Q: What is the target?

A: It is a peptidyl-prolyl cis-trans isomerase from Sphingomonadales, possibly one domain of the full protein. Such enzymes speed rotation about the peptide bond preceding proline.

Q: And the site?

A: It spans several strands, their neighbouring loops and a helical stretch rich in methionine and glutamine. Every structure and effect on binding discussed here is computed, with no measurement behind it.

Q: The target's sequence is: MTEITRVPLQPIAKGALGKLWLGVAAAALAAGGLAWATLPKGVDVDVIKAGTGPSPTVADVVQINYKGMLENGKVFDQAERAVFPVEGVIPGFTQALEKMQKGGKYKVEIPAELAYGAQAQRNPQTGAVEIPANSDLVFEIELLDFKSRAEVEAQMRMMQQLQQQMQAQGGGAAKGGMPKGGMPPQPQ

The starting design, a 65-residue minibinder with two helices and a tail, is: QPPSPYSERERRQAEQLRDRLREMLREARENGADPAVIAELEKLLREAEFLLRLWFEEYKGPRAQ

Here is the predicted structure of the unmutated complex.
Amino acid sequence: MTEITRVPLQPIAKGALGKLWLGVAAAALAAGGLAWATLPKGVDVDVIKAGTGPSPTVADVVQINYKGMLENGKVFDQAERAVFPVEGVIPGFTQALEKMQKGGKYKVEIPAELAYGAQAQRNPQTGAVEIPANSDLVFEIELLDFKSRAEVEAQMRMMQQLQQQMQAQGGGAAKGGMPKGGMPPQPQ
Amino acid sequence: QPPSPYSERERRQAEQLRDRLREMLREARENGADPAVIAELEKLLREAEFLLRLWFEEYKGPRAQ
């Protein structure tokens, strides 16, 4: 025996409750969309080949193979054994490098906000647009090596000392002036 | 930041060091030098090439504006 028939509870299809749930859903979607739009964007780094050891920092210089592409696959830049500091590149590229390990290969997706944003990049020789405004970028990167700036400075000093030793020995002694390997002296 | 803050003289000196290390490595291989000597020369050459690329070649990567 159902003695209590509540008309307000029974007819969701009568509109008032359903319209409230549509309004709540619309407000939730709007709030969620606004929250998502205001979150900081990051790079997407997919591992193609795992590397080992620590990752580069902004204080480091990297050596990489890379290929830069638009979303449509058009290559806009490519280099082998390129060497440059981790800082001073587009922010998304810096963020990607900081997630890599030596010997690894990666596919990187960089949103326009972390790349060139609204500024198109033009070929300086032709004036042609190489990277359109608001382009998301795709990079394939292999991290070959990296060193701190302090390590690079120390290596420069060592190479300068080596060059001075090689010059001071008159060139003819250069064959035996480096590692003390026990190798017999060579004829001049 | 541009990769090469150094003068043309410093560039030539670095190139000369690289070329000399290449020659020493070639001679060591031809003369059958100790593998440890060859490995050290290979390491030094890689280091010299790294510095040369950093400081004397134009940086072309994805630069910040």

How does this first parent sit on the target?

A: The prediction cannot place it reliably.

Q: The first mutant combines R20L in helix 1, L51Y in helix 2 and A64W in the tail. How does it fare?

A: It scores below the parent. Two side chains become bulky aromatics and a charge disappears, but neither design has a dependable placement, so contacts cannot explain the drop.

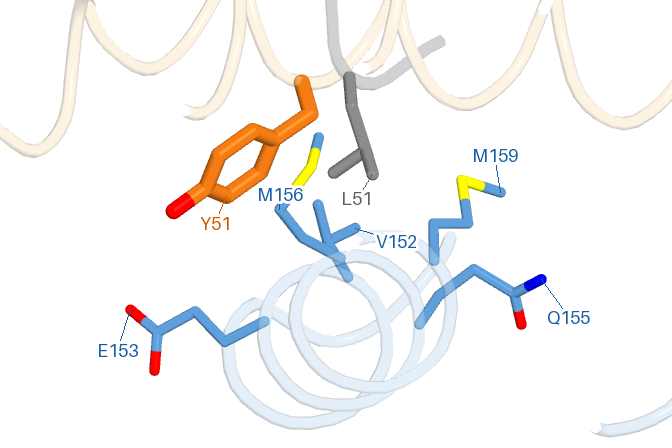
L51Y near target Gln155, Met156 and Met159, with the old side chain gray, the new one orange and target residues blue. The close-ups each come from a single predicted structure, whose polar contacts are dashed; some don't hold up in repeat predictions, and the text doesn't count them.

Q: What about E47Q and L54Q in helix 2, with R63H in the tail?

A: Predicted affinity is about unchanged. Glutamine replaces an acid and a hydrophobic residue, histidine replaces arginine, and the binding mode remains uncertain. The parent stays.

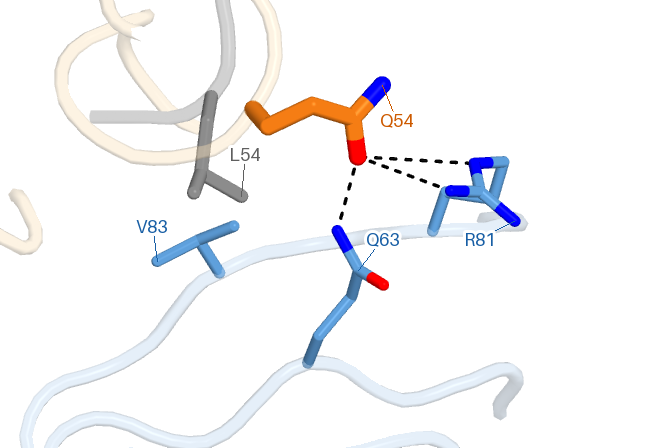
L54Q near target Gln63, Arg81 and Val83, with the old binder laid onto the new pose.

Q: And R20L with E40M in helix 2 and Y59M in the tail?

A: This mutant scores about level with the parent. Exchanging two charges and an aromatic ring for flexible hydrophobic side chains still yields no definite placement.

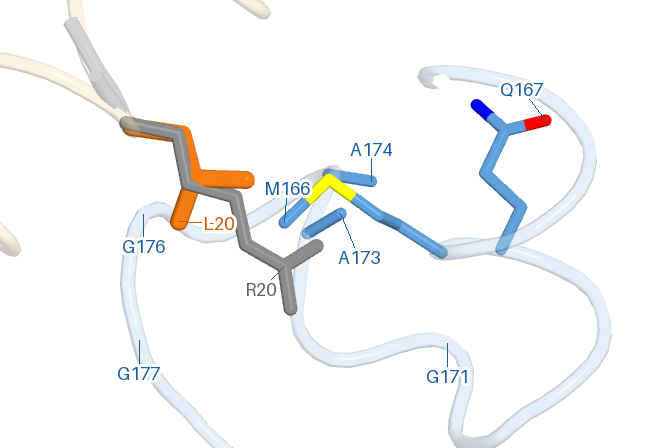
R20L near target Met166 and Gln167.

Q: What comes of D34W between the helices, F50Y in helix 2 and K60Y in the tail?

A: Predicted affinity falls. Two charged residues become aromatic and the binder's Phe50 gains a hydroxyl, but there is no trustworthy interface from which to read a cause.

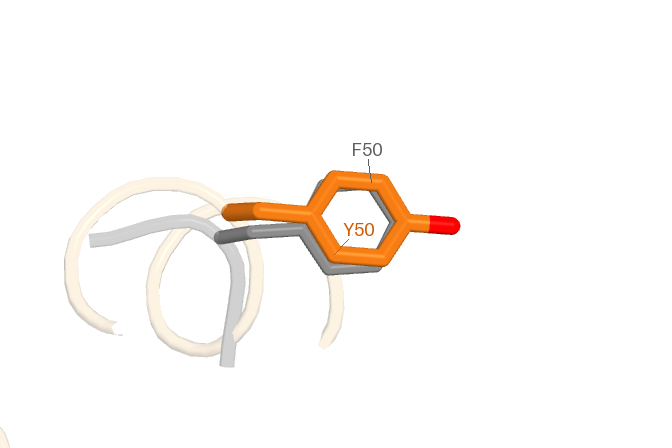
F50Y, with the old binder laid onto the new pose and no target residue close enough to draw.

Q: How about Q13S in helix 1, A48Y and L51F in helix 2, and P62V in the tail?

A: The mutant scores below the parent. Helix 2 gains two rings and the tail loses a rigid proline. With the pose still unresolved, the cause is unknown.

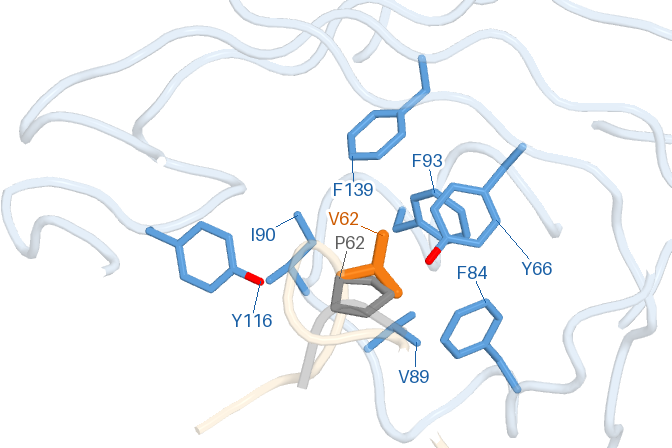
P62V near target Tyr66, Phe84, Val89 and Phe93.

Q: What do Q16E in helix 1, F50T and P62L do?

A: They leave predicted affinity roughly where it is. The binder gains an acid, loses a ring and has a more flexible tail, yet remains unplaced.

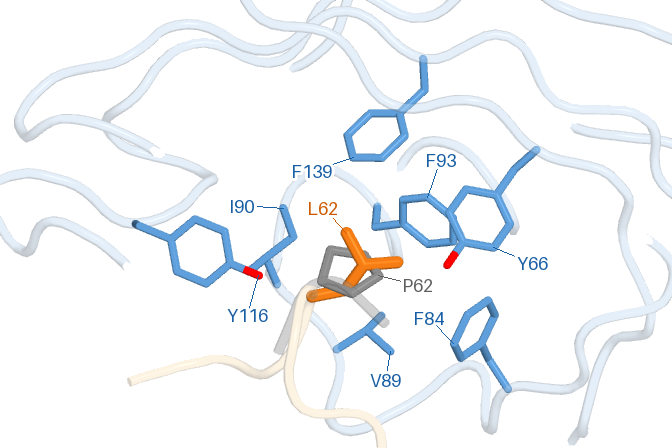
P62L near target Tyr66, Phe84, Phe93 and Phe139.

Q: Suppose helix 1 takes L17K and E27Y, and helix 2 takes R53L?

A: That scores below the parent. Helix 1 swaps a hydrophobic side chain for a charged one and an acid for a ring, while helix 2 loses a charge. No reliable contacts show which matters.

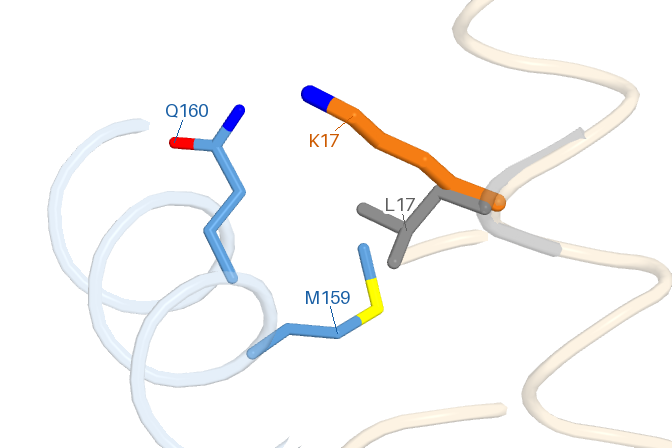
L17K near target Met159 and Gln160, with the old binder laid onto the new pose.

Q: And L51R, Y59K and A64L?

A: Predicted affinity falls. Positive charges replace leucine and tyrosine, and the tail's alanine grows, but the pose is too uncertain to explain the result. The starting design remains the parent.

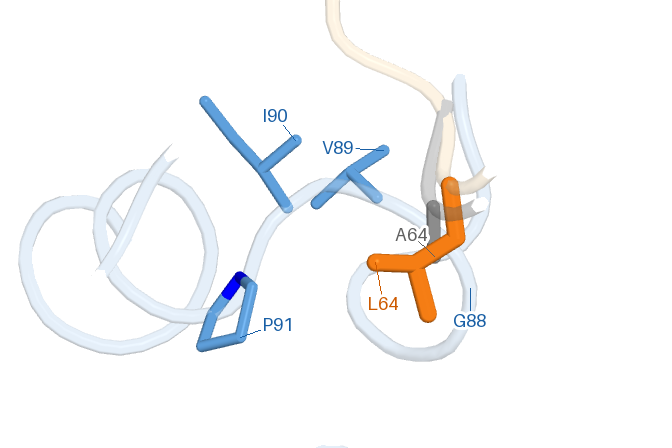
A64L near target Gly88, Val89, Ile90 and Pro91.

Q: What happens with R53A in helix 2, and E57P and E58I just beyond it?

A: Predicted affinity rises, and this mutant becomes the parent. The binder now has a credible pose, with its Ala53 against Val83 on a target strand. Its Pro57 and Ile58 make no consistent contact. A small nonpolar side chain may suit that valine better than a long, charged arginine, although the three edits cannot be separated.

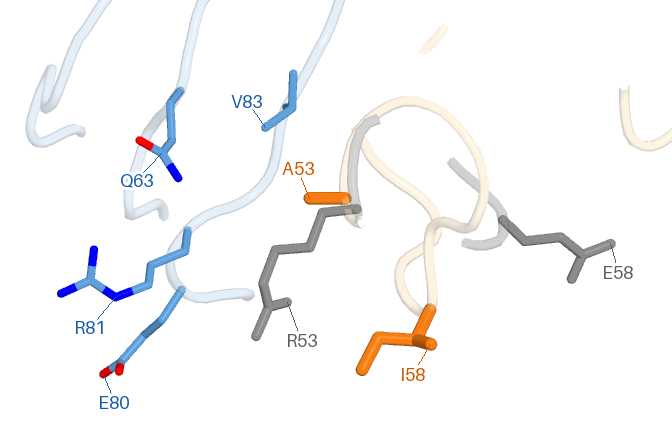
R53A and E58I near target Gln63, Glu80, Arg81 and Val83.

Q: From there, what about Q13L and E27P in helix 1, with Y59V?

A: The mutant scores below the new parent and loses its defined pose. In the parent, binder Tyr59 lies against target Ala79, Ala82 and Phe84 and hydrogen-bonds to the Val83 backbone. Binder Gln13 only grazes target Gln163 and Gln167, and binder Glu27 has no lasting contact. Valine's shorter reach could contribute, as could proline disrupting helix 1.

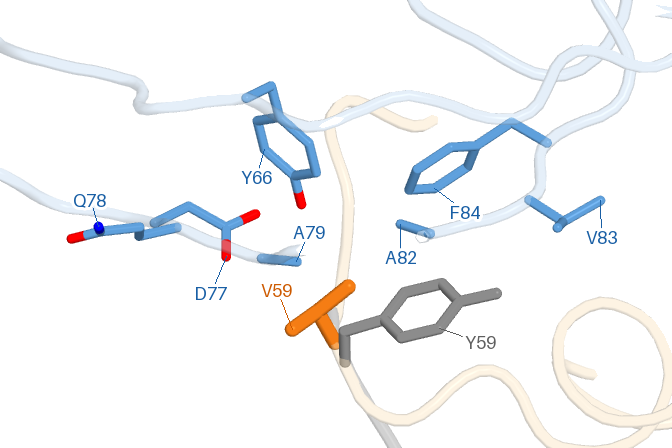
Y59V near target Ala79, Ala82, Val83 and Phe84.

Q: How does the combination of L17V, E47I and K60R fare?

A: It scores above the parent and is carried forward. Binder Glu47 contacts only target Gln155, whereas Ile47 also reaches Met158 and Met159, plausibly a better match for those greasy side chains. Binder Leu44 gains contact with Met159 too. Binder Val17 meets target Gln163, where leucine meets Met159, Leu162 and Met166. In the tail, Arg60 exchanges lysine's salt bridge with target Glu130 for hydrogen bonds to the target backbone at Phe76 and Arg122.

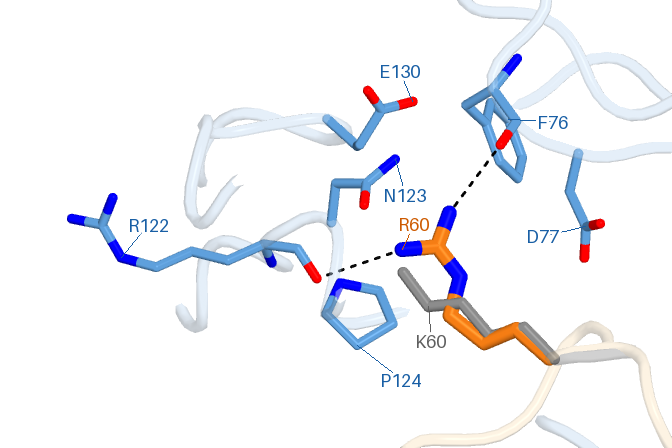
K60R near target Phe76, Arg122 and Glu130.

Q: What follows from L54A in helix 2, with Y59P and R60D?

A: Predicted affinity falls sharply, and the pose shifts. Binder Leu54 rests on target Val61, Val83 and Pro85, while alanine just brushes Val83. Binder Pro59 keeps none of tyrosine's contacts. Binder Asp60 loses arginine's hydrogen bonds and sits at the edge of target Asp77, an unpromising neighbour for another acid. New contacts from helix 2 to the target's helical stretch apparently cannot compensate.

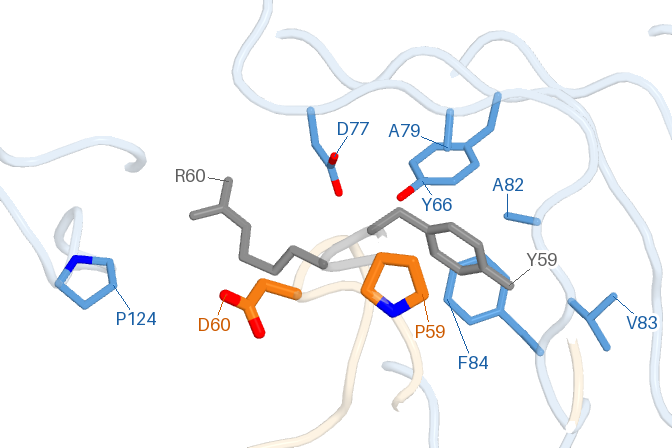
Y59P and R60D near target Asp77, Ala82, Val83 and Phe84.

Q: And L44S, F50L and A53N, all in helix 2?

A: This mutant scores far below the parent and can no longer be placed reliably. The parent's Leu44 touches target Met158 and Met159, its Phe50 covers Val61, Gln63, Val83 and Lys147, and its Ala53 meets Val83. Two polar replacements and the loss of a broad ring probably weaken this nonpolar face together.

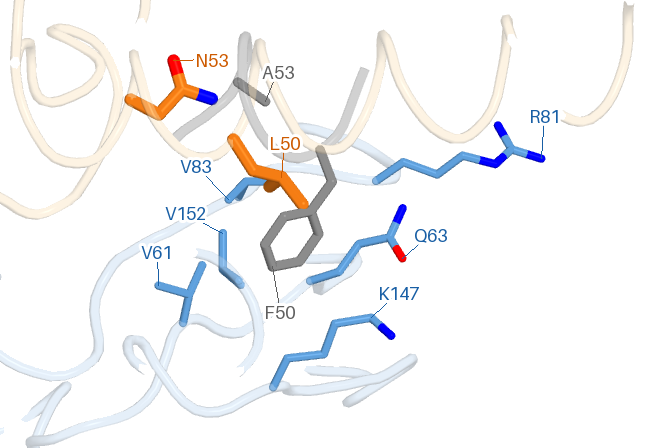
F50L and A53N near target Val61, Gln63, Val83 and Lys147.

Q: What about A14M in helix 1, with F56E, Y59P and P62L in the tail?

A: Predicted affinity rises greatly, making this the parent. The pose shifts, and binder Met14 reaches target Met159, which alanine does not. Binder Leu62 keeps proline's contacts with target Phe84, Val89, Phe93 and Phe139 and its backbone hydrogen bond to Ile90. It adds Tyr66 while giving up packing against Ile90. Binder Pro59 also meets Tyr66, replacing tyrosine's contacts, while position 56 stays clear of the target. Elsewhere, binder Glu10 and Gln16 gain hydrogen bonds to target Gln160 and Gln163, respectively.

Both Y59P and P62L appear in earlier mutants that do not improve, so their value may depend on the surrounding sequence.

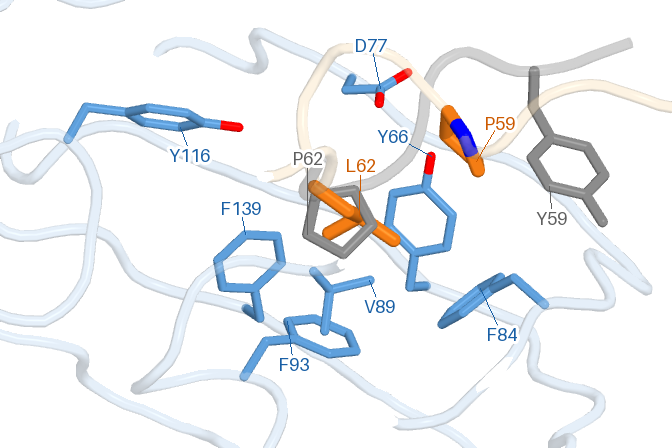
P62L and Y59P near target Tyr66, Phe84, Val89, Phe93 and Phe139.

Q: What do Q1N at the N-terminus, F50I and P59F do?

A: They score far below the parent, leaving the binding mode uncertain. Binder Gln1 has no regular target contact, so the likelier causes are removing the binder's Phe50 ring from the target strands, or putting a large ring where its compact Pro59 meets target Tyr66.

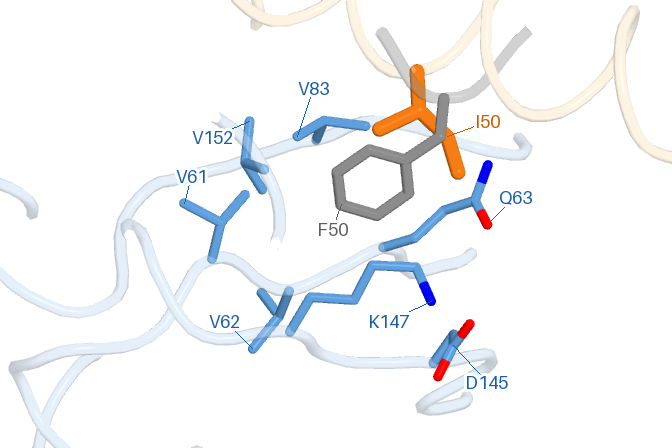
F50I near target Val61, Gln63, Val83 and Lys147.

Q: How about V17A, with G61E and A64L in the tail?

A: Predicted affinity falls. Binder Ala17 and Leu64 keep their predecessors' contacts. Binder Gly61 hydrogen-bonds through its backbone to target Asp77 and Tyr116. Glutamate adds some packing, but loses the Asp77 bond and brings negative charge close to target Asp77 and Glu130, so repulsion is a plausible cause. Binder Pro59 also leaves target Tyr66.

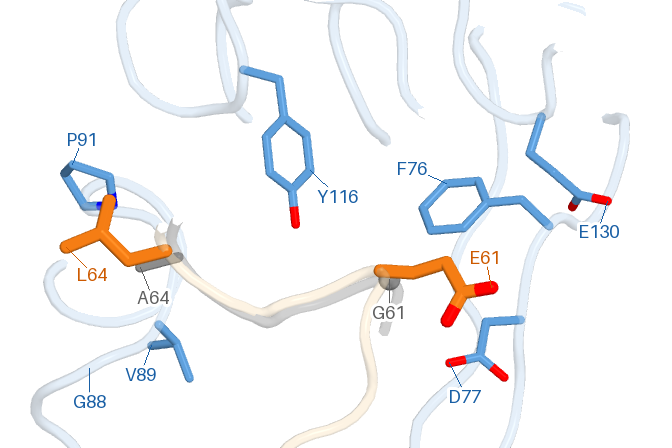
G61E and A64L near target Asp77, Val89, Tyr116 and Glu130.

Q: And M14A, A33G between the helices, and L62P?

A: The mutant scores below the parent. Binder Ala14 cannot reach target Met159, and binder Pro62 keeps most of leucine's contacts but loses target Phe139. Position 33 stays off the interface. The drop fits a benefit from Met14, Leu62 or both, without isolating either.

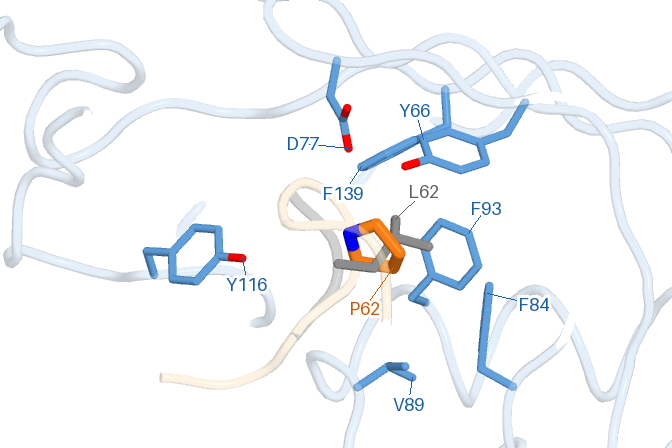
L62P near target Tyr66, Phe84, Phe93 and Phe139.

Q: What about L41I and A53Y in helix 2, with A64F?

A: Predicted affinity falls. Binder position 41 has no persistent contact either way. Binder Tyr53 keeps target Val83 and adds packing and a hydrogen bond with Arg81. Binder Phe64 spreads over target Val89, Ile90 and Pro91, but loses alanine's backbone hydrogen bond to Gly88. Binder Gln16, Trp55 and Ile58 also lose contacts, suggesting that the added bulk disturbs the wider fit.

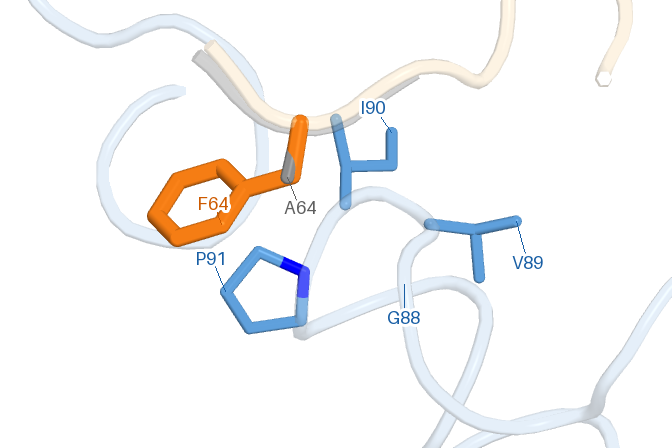
A64F near target Gly88, Val89, Ile90 and Pro91.

Q: Which design is best overall?

A: The one that adds A14M, F56E, Y59P and P62L to the inherited L17V, E47I, R53A, E57P, E58I and K60R. It scores far above the start, with a confidently predicted interface.

Its sequence is: QPPSPYSERERRQMEQVRDRLREMLREARENGADPAVIAELEKLLRIAEFLLALWEPIPRGLRAQ

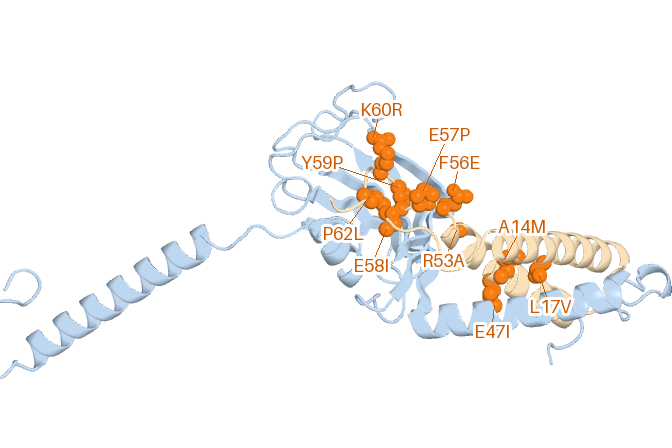
The final complex, with the target pale blue, the binder pale orange and side chains that differ from the start as orange spheres.

Q: What does this target want from a binder?

A: The predictions favor nonpolar contact in three places, though grouped edits leave individual contributions uncertain. Against the target's helical stretch, binder Met14, Leu44, Ile47 and Leu51 gather around Met159, with polar Glu10 and Gln16 bonding to nearby glutamines. Against the strands, they favor an aromatic Phe50, a small Ala53 and a hydrophobic Leu54, all meeting target Val83. In the tail, they favor Leu62 among target Tyr66, Phe84, Val89, Phe93 and Phe139.

Around that leucine, the preferred binder has a compact Pro59, a positive Arg60 that now pairs with target Glu130, and small Gly61 and Ala64, whose backbones hydrogen-bond to the target. The predictions argue against acids at binder positions 60 and 61, smaller side chains at 50 and 54 once the interface has formed, and extra bulk at 53 and 64.